Target, a bacterial NRDE family protein: MCSIVILRQSDNEWPLIIGANRDEMASRKCLPPGRHWEDRPHVFAGKDLEAGGTWLGINTEGLVVAIMNRMDTLGPMEDKRSRGELVLEALDHADASESLNALIEIEKDSYRGFNMFIGDNLNAYWIKSDESSSFIEYFNIPDGLSMITAYDRNDISSGRIKNYLSKFSLATTPEPSKDEWQDWETLLGSTYCHNNEPLSAMCVKTDIGFQTVSSCLIAVPGFQPNRGSKKPVFRYANGSPDIHSFEELEI

Starting minibinder, 87 residues: MSLEEVKKKMQKFIEEEKKLNGKKMSSKKKTSMLKFLIDFVDSIRKGDDPEEVDKNPDEFFDALKEAGKQSPTLKLILYLLLLFDWD

A model of the two together, with the target as the first chain:
Amino acid sequence: MCSIVILRQSDNEWPLIIGANRDEMASRKCLPPGRHWEDRPHVFAGKDLEAGGTWLGINTEGLVVAIMNRMDTLGPMEDKRSRGELVLEALDHADASESLNALIEIEKDSYRGFNMFIGDNLNAYWIKSDESSSFIEYFNIPDGLSMITAYDRNDISSGRIKNYLSKFSLATTPEPSKDEWQDWETLLGSTYCHNNEPLSAMCVKTDIGFQTVSSCLIAVPGFQPNRGSKKPVFRYANGSPDIHSFEELEI
Amino acid sequence: MSLEEVKKKMQKFIEEEKKLNGKKMSSKKKTSMLKFLIDFVDSIRKGDDPEEVDKNPDEFFDALKEAGKQSPTLKLILYLLLLFDWD
């Protein structure tokens, strides 16, 4: 399960900044972010070795996609397709609008419920597939701060959103051009939780093998006529972000 | 094992957790309950003798959701079971 923090700032040199934590069983095998699909040289993502897809990736056009499970229904036990394949499908498009148009046309009943983030330097969307609904919904993500977990955007039914949305709003925004990320890296690594609810922390710890297993930060640059060649920044903690440093990866 | 037997086991687990009065339950008891519930979910998936199966997955997850309101451990297990890829 992934959680994502999204900052949209349309008039900034970095109009899109994302922090994301992957929560999973520590025993589930994966590869760190890289080029793992020979037929998709445009995709940079971690690989889920059990299902063969991914939970979050970026493509060569600066399109970012992430998927999260939903908590809104306890679905049937029928065979369903892996939701991680949808991230790869979404990353096969040139921009967020084209990707959105493709993803709202999928066979909804082939998948369990999910939230998907699709964004680039111009547009950002939340796609909601609710198992109790007959259609896929989508919403623009507004300028400013958003969090998405297993609930609706900014829904304080999520203990993580309830505890951390305000903390992110008070934090110093990353400045990728100055290599300044520390407030967000600290919050992504925070194990603070209320009432012994470990899933309300950003960095999840449990004694049953479920935990935050990795974290990343992505910044997508805007069009800058006088700076021409900025590239997205991808920083990755290869392990629990409370004790593992974020290091910049070459996309 | 029937859904009613699973519900009784969850209720007994809630009572044991409450008796600890804020002290931590052992990791071994928590992982034993997790494995038990995974095994039950797997029995639902392998499925269905149409004549004899009374295991309703919606009823199970509704029961686990209600139990999770009274048990931090069962709430965590509910979240973990939602990560299982049923595809």

The site combined a hydrophobic patch (target Met25, Leu199, Ile208 and Phe210) with a long loop running from target Asn69 to Ser82. The binder's fourth helix lay across the patch and target Met71, its second and third helices met the loop at target Met77 and Leu74, and its acidic tail reached target Arg81 and Ser82. All structures and binding effects were computed, not measured. Each design was compared with the reference, the best design up to that point.

Mutating phenylalanine 84 to lysine was predicted to stabilize the complex. At the start of the binder's tail, phenylalanine had only grazed target Arg83, whereas lysine made a backbone hydrogen bond to target Arg112. A flexible polar residue may suit this spot better than a poorly engaged aromatic ring. This design became the reference.

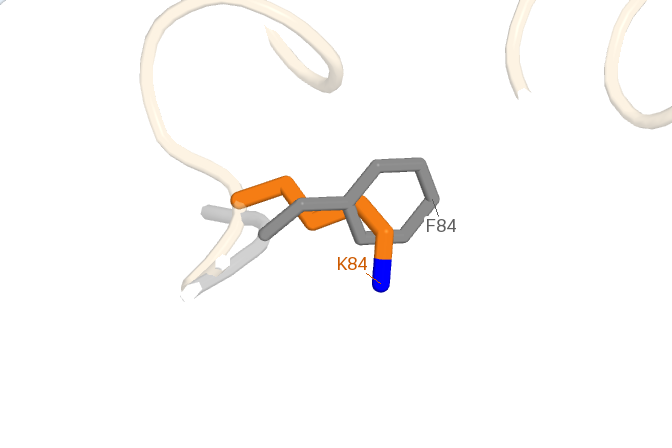
Phenylalanine 84 to lysine, with the old side chain gray and the new one orange; target residues, blue in other close-ups, are too distant to appear. Here and below, any dashes link polar atoms that lie close in one sampled model; the text goes by what most predictions agree on, which may be fewer bonds.

Changing proline 50 to aspartate and leucine 82 to glutamine was expected to help, and both mutations were kept. Binder position 50, in the third helix, had no lasting target contact either way. In the fourth helix, Gln82 retained leucine's contact with target Met71 and hydrogen-bonded to the backbone of target Asp72. A longer, flexible side chain plausibly fits this loop, though neither mutation was tested alone.

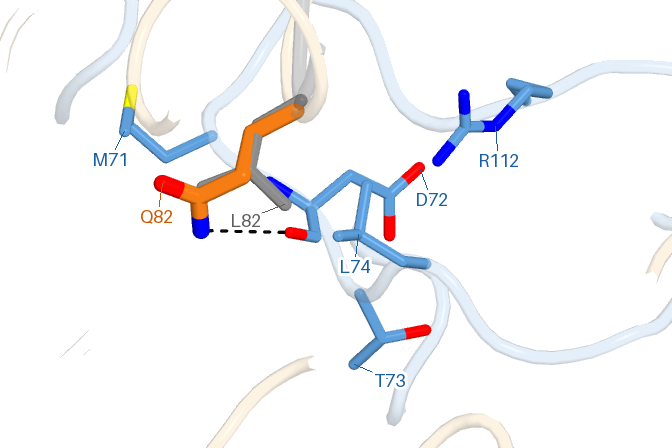
Leucine 82 to glutamine, beside target Met71, Asp72 and Arg112.

Leucine 76 to methionine with glutamine 82 to aspartate was predicted to destabilize the complex. In the fourth helix, Met76 lost leucine's contact with target Leu199. Binder Asp82 hydrogen-bonded along the loop's backbone but put a negative charge near target Asp72. Repulsion, lost packing or both may have outweighed those bonds.

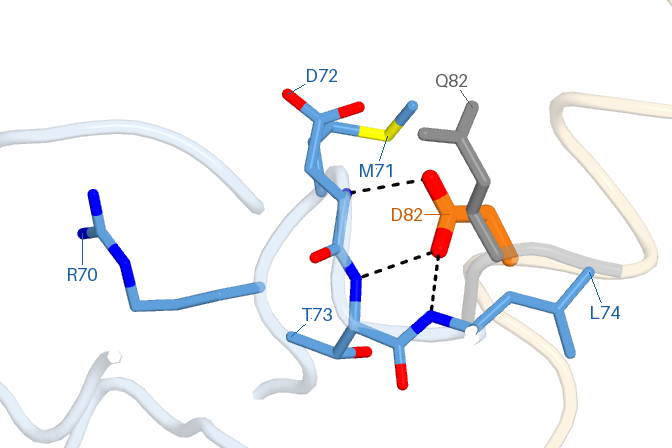
Glutamine 82 to aspartate, along target Arg70 to Leu74.

The next design, phenylalanine 61 to arginine plus glutamine 82 to asparagine, was expected to hurt. Binder Phe61, in the third helix, had rested against target Leu74, which arginine only brushed. Asn82 kept the bond to the backbone of target Asp72, so the lost aromatic packing was a plausible cause, although the shorter amide could also have contributed.

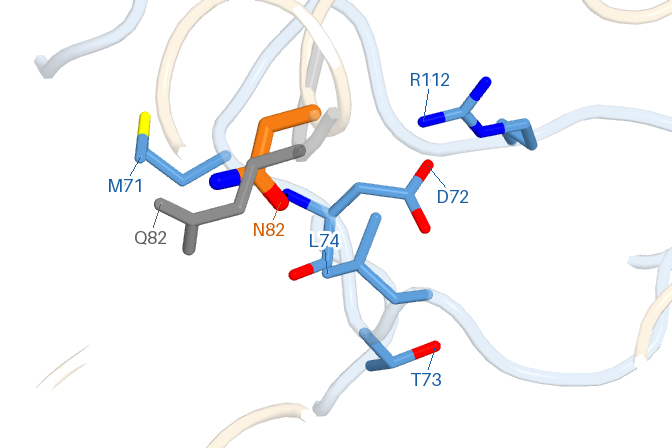
Glutamine 82 to asparagine, near target Met71, Asp72 and Leu74.

Returning aspartate 50 to proline while mutating leucine 80 to valine was predicted to stabilize the complex, giving a new reference. Binder position 50 again stayed clear of the target. In the fourth helix, Val80 gave up target Ile208 but held Phe210, which binder Leu83 now also touched. The smaller side chain may have let the helix settle more comfortably.

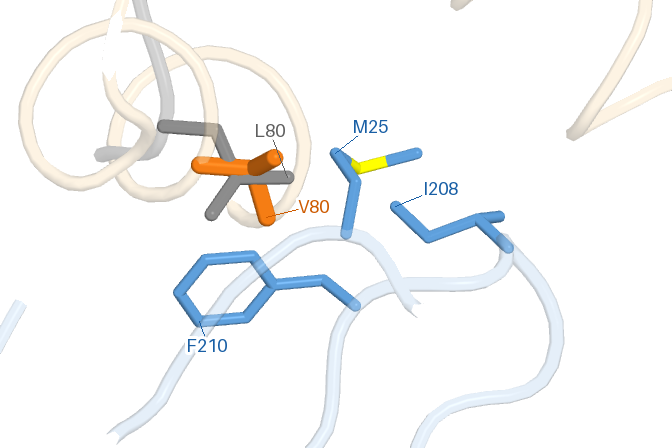
Leucine 80 to valine, facing target Met25, Ile208 and Phe210.

On its own, leucine 78 to tyrosine was expected to help. Leucine had made no consistent contact from this fourth-helix position, while tyrosine hydrogen-bonded to target Asp72. Its greater reach toward the loop probably explained the gain, and the mutation was carried forward.

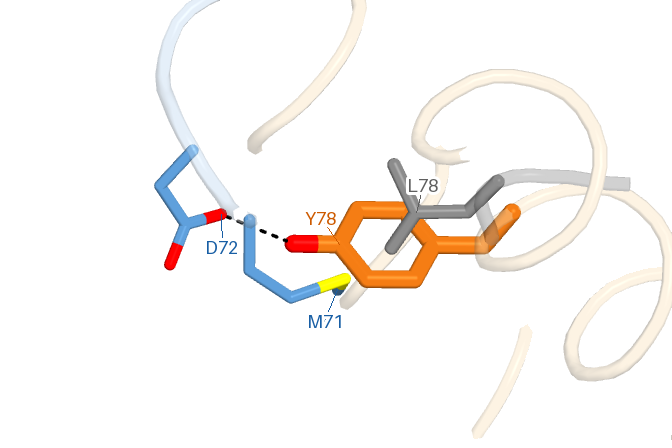
Leucine 78 to tyrosine, with target Met71 and Asp72.

Arginine 45 to leucine with aspartate 85 to glycine left predicted stability about the same, so the reference stood. From the second helix, Leu45 kept target Met77 and added Leu74 and Gly75. In the tail, Gly85 preserved the backbone bonds to target Glu24 and Arg28. It lost a salt bridge to target Arg83 but also removed a like charge near Glu24 and Asp48, effects that may have cancelled.

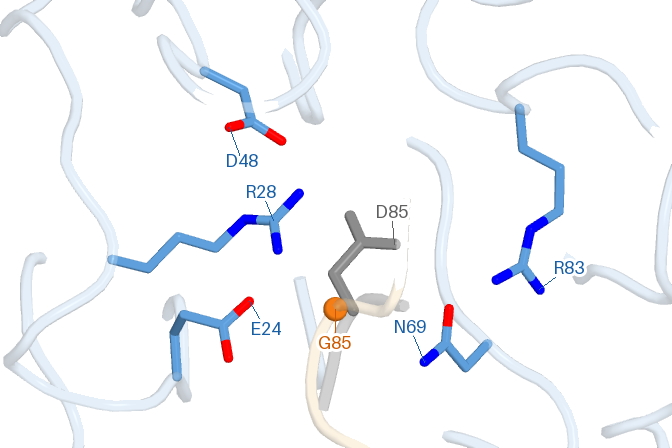
Aspartate 85 to glycine, among target Glu24, Arg28, Asp48 and Arg83.

Together, aspartate 54 to tyrosine and proline 57 to methionine were predicted to stabilize the complex. Both sat in the third helix. Where aspartate had found no regular partner, Tyr54 lay against target Gly75 and Pro76 and hydrogen-bonded to Lys80. Binder Met57 exchanged proline's contact with target Gly75 for Leu74. Fuller coverage of the loop probably contributed, as might removing a helical proline. Both mutations entered the reference.

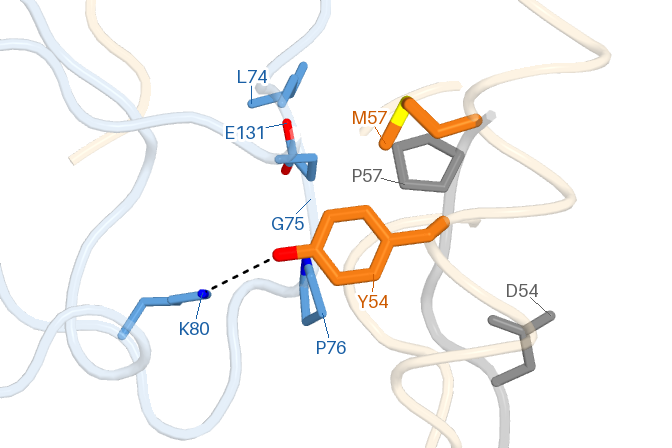
Aspartate 54 to tyrosine and proline 57 to methionine, by target Leu74, Gly75, Pro76 and Lys80.

Mutating arginine 45 to phenylalanine was expected to make little difference and was not kept. The ring covered target Leu74, Gly75 and Met77, but the hydrogen bonds to the loop's backbone disappeared. Nonpolar contact seemed to compensate.

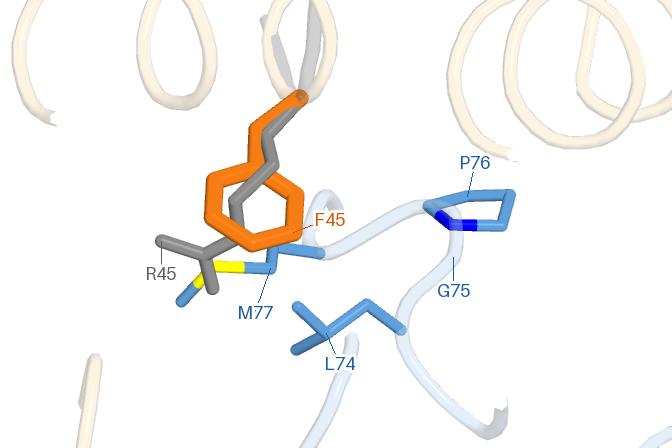
Arginine 45 to phenylalanine, along target Leu74 to Met77.

A design with tyrosine 78 to histidine and aspartate 87 to leucine was predicted to destabilize the complex. Binder Tyr78 had by now settled against target Met71, a contact histidine did not maintain. The terminal Asp87 had hydrogen-bonded to target Arg28 and Ser82 and formed a salt bridge with Arg83, whereas leucine merely touched target Ala51. Either loss could account for the result.

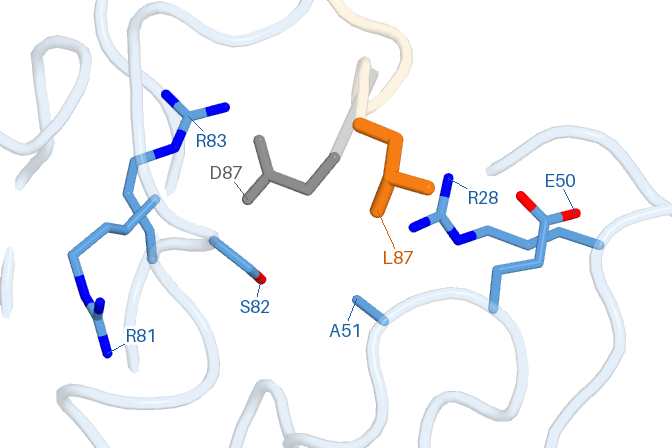
Aspartate 87 to leucine, near target Arg28, Ala51, Ser82 and Arg83.

Threonine 31 to glutamate plus valine 53 to threonine was predicted to be neutral, leaving the reference unchanged. In the second helix, Glu31 made firmer contact with target Ile208. In the third, Thr53 met target Gly75 and Pro76 just as valine had, consistent with their similar shapes.

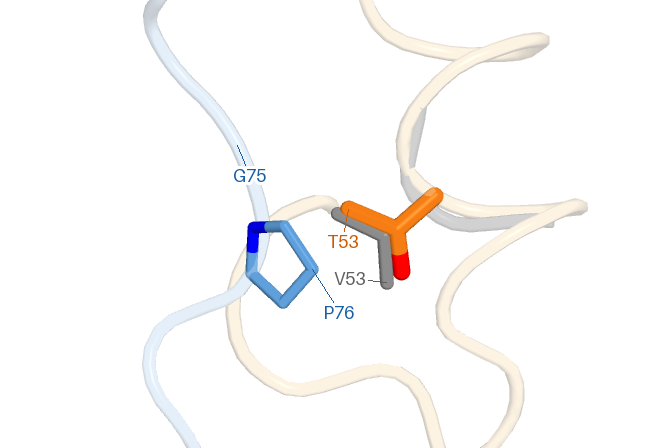
Valine 53 to threonine, against target Gly75 and Pro76.

Changing tyrosine 79 to lysine and valine 80 to tryptophan was expected to hurt. Binder Tyr79 had spanned target Met71 and Leu199; lysine gained a salt bridge to target Glu197 but let go of Met71. Binder Trp80 reached beyond target Phe210 to Glu24 and Met25. Its bulk may have displaced the fourth helix, since binder Phe61 and Tyr78 also lost their loop contacts.

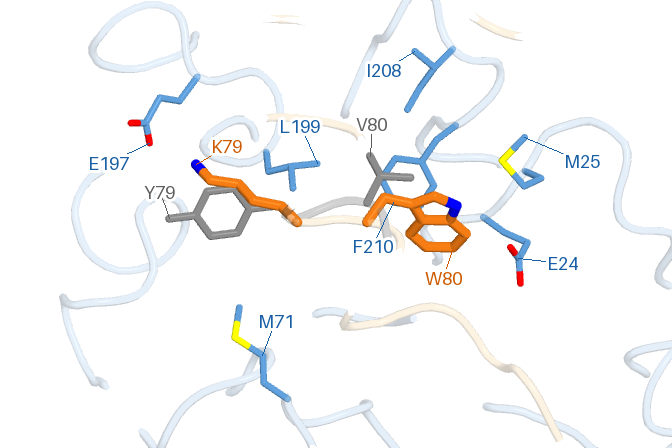
Tyrosine 79 to lysine and valine 80 to tryptophan, with target Met25, Met71, Glu197, Leu199 and Phe210.

With threonine 31 to lysine and methionine 57 to glutamate, predicted binding hardly moved, and neither was adopted. Binder Lys31 leaned on target Ile208. Glu57 kept the contact with target Leu74 and bonded to the backbone of Gly75, but binder Arg45 lost those same interactions, suggesting an even trade.

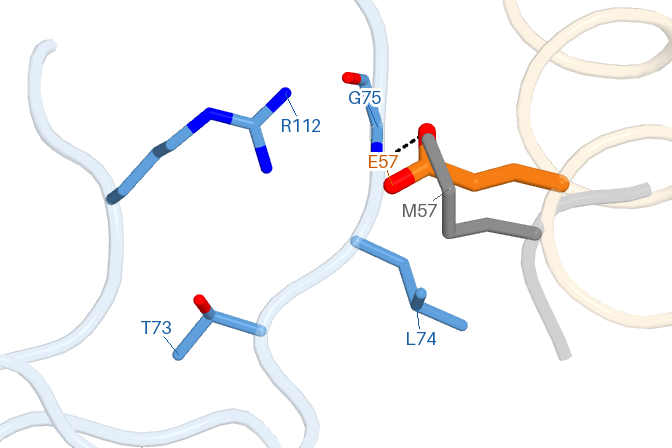
Methionine 57 to glutamate, beside target Leu74, Gly75 and Arg112.

Leucine 76 to serine with aspartate 85 to tryptophan was predicted to destabilize the complex severely. The binder could not be placed reliably, so its new contacts were unknown. Leu76 had nestled among target Leu199, Thr206 and Ile208, which a small polar serine would probably cover poorly. Tryptophan may also have crowded the tail near target Glu24 and Arg28.

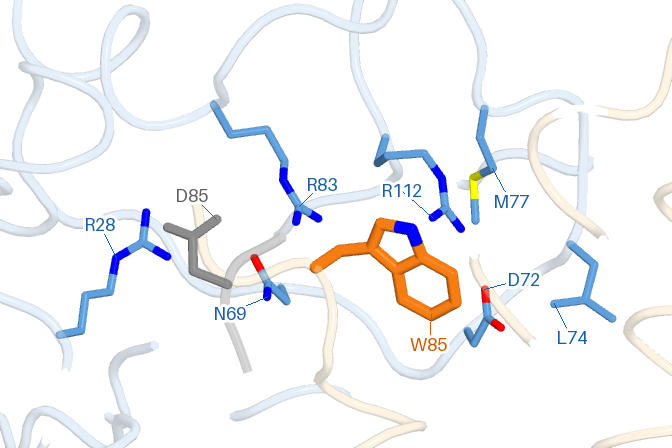
Aspartate 85 to tryptophan, with target Arg28, Asn69, Arg83 and Arg112.

Tyrosine 54 to glutamate and glutamine 82 to methionine were together expected neither to help nor to hurt, and the reference stayed. Binder Glu54 shifted to target Leu74 and Met77. Met82 lost glutamine's hydrogen bonds but lay along target Met71, Asp72 and Thr73. Length may therefore matter more than polarity at binder position 82, although accompanying mutations clouded every comparison there.

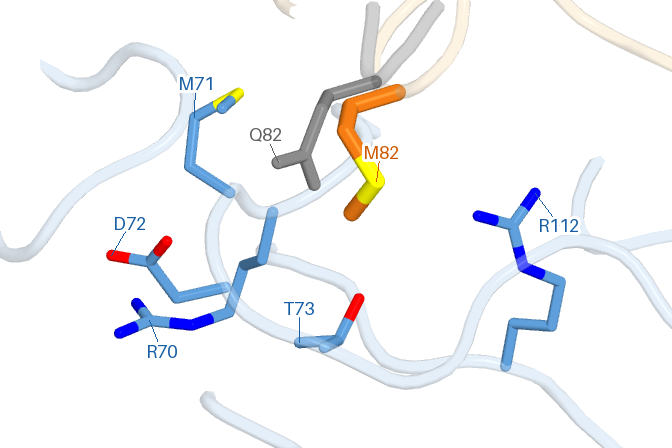
Glutamine 82 to methionine, along target Met71, Asp72 and Thr73.

Pairing threonine 31 to valine with leucine 83 to phenylalanine produced no clear predicted change, and both were set aside. Binder Val31 touched target Ile208. At the end of the fourth helix, Phe83 kept target Phe210, left Cys2, and added Met1, Met71, Ala150 and Leu199. The contacts did not explain why this broader packing brought no gain.

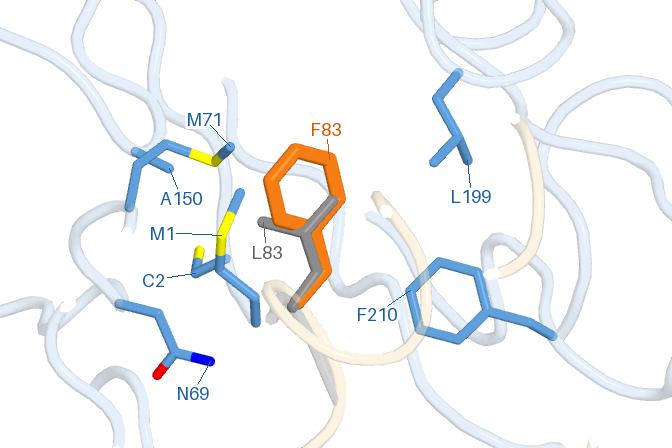
Leucine 83 to phenylalanine, among target Met1, Met71, Ala150, Leu199 and Phe210.

Mutating leucine 83 to arginine and tryptophan 86 to aspartate was expected to hurt greatly. The new arginine formed a salt bridge with target Asp23, but abandoned Cys2 and Phe210 and approached the positive target Arg160. In the tail, Asp86 traded tryptophan's contact with target Leu74 for salt bridges to target Arg83 and Arg112. The ion pairs apparently could not repay the lost hydrophobic packing and the cost of taking charges out of water.

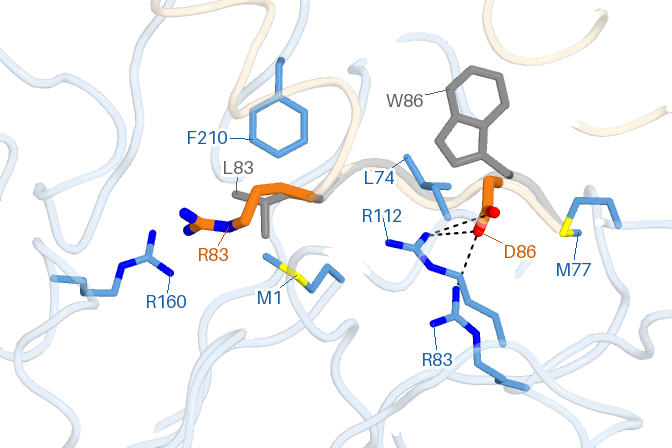
Leucine 83 to arginine and tryptophan 86 to aspartate, near target Leu74, Arg83, Arg112, Arg160 and Phe210.

The best design overall, predicted to bind far better than the start, carried Tyr54, Met57, Tyr78, Val80, Gln82 and Lys84: MSLEEVKKKMQKFIEEEKKLNGKKMSSKKKTSMLKFLIDFVDSIRKGDDPEEVYKNMDEFFDALKEAGKQSPTLKLIYYVLQLKDWD

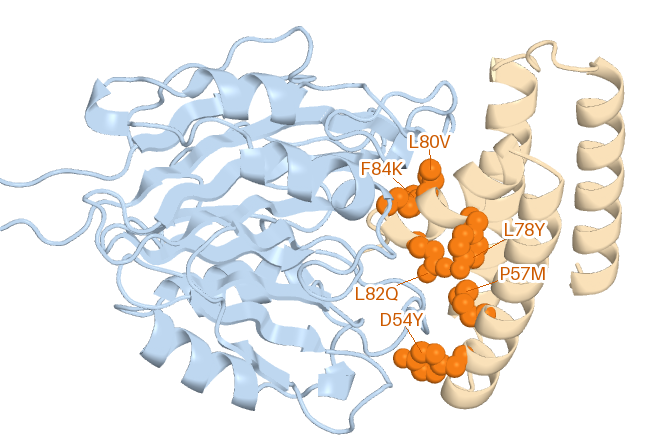
The final complex, with the target pale blue, the binder pale orange and side chains that differ from the start as orange spheres.

The predictions favored a binder whose fourth helix presented nonpolar side chains to the patch: Leu76 at target Leu199 and Ile208, Tyr79 across target Met71 and Leu199, and a compact Val80 with leucine or phenylalanine at position 83 against target Phe210. Along the target loop, they favored reach and coverage from binder Tyr78, a long neutral residue at position 82, Phe61, and the pairing of Tyr54 with Met57. In the tail they favored Lys84 over phenylalanine, with Asp87 facing target Ser82 and Arg83. Binder positions 31, 45, 53, 54 and 57 appeared to tolerate some variety.

The features to avoid, each seen only alongside another mutation, were serine or methionine at binder position 76, great bulk at 80 or 85, short polar residues at 82, charges replacing the hydrophobic contacts at 61, 79, 83 or 86, and loss of Tyr78 or Asp87. In these predictions, new salt bridges did not rescue designs that gave up hydrophobic packing.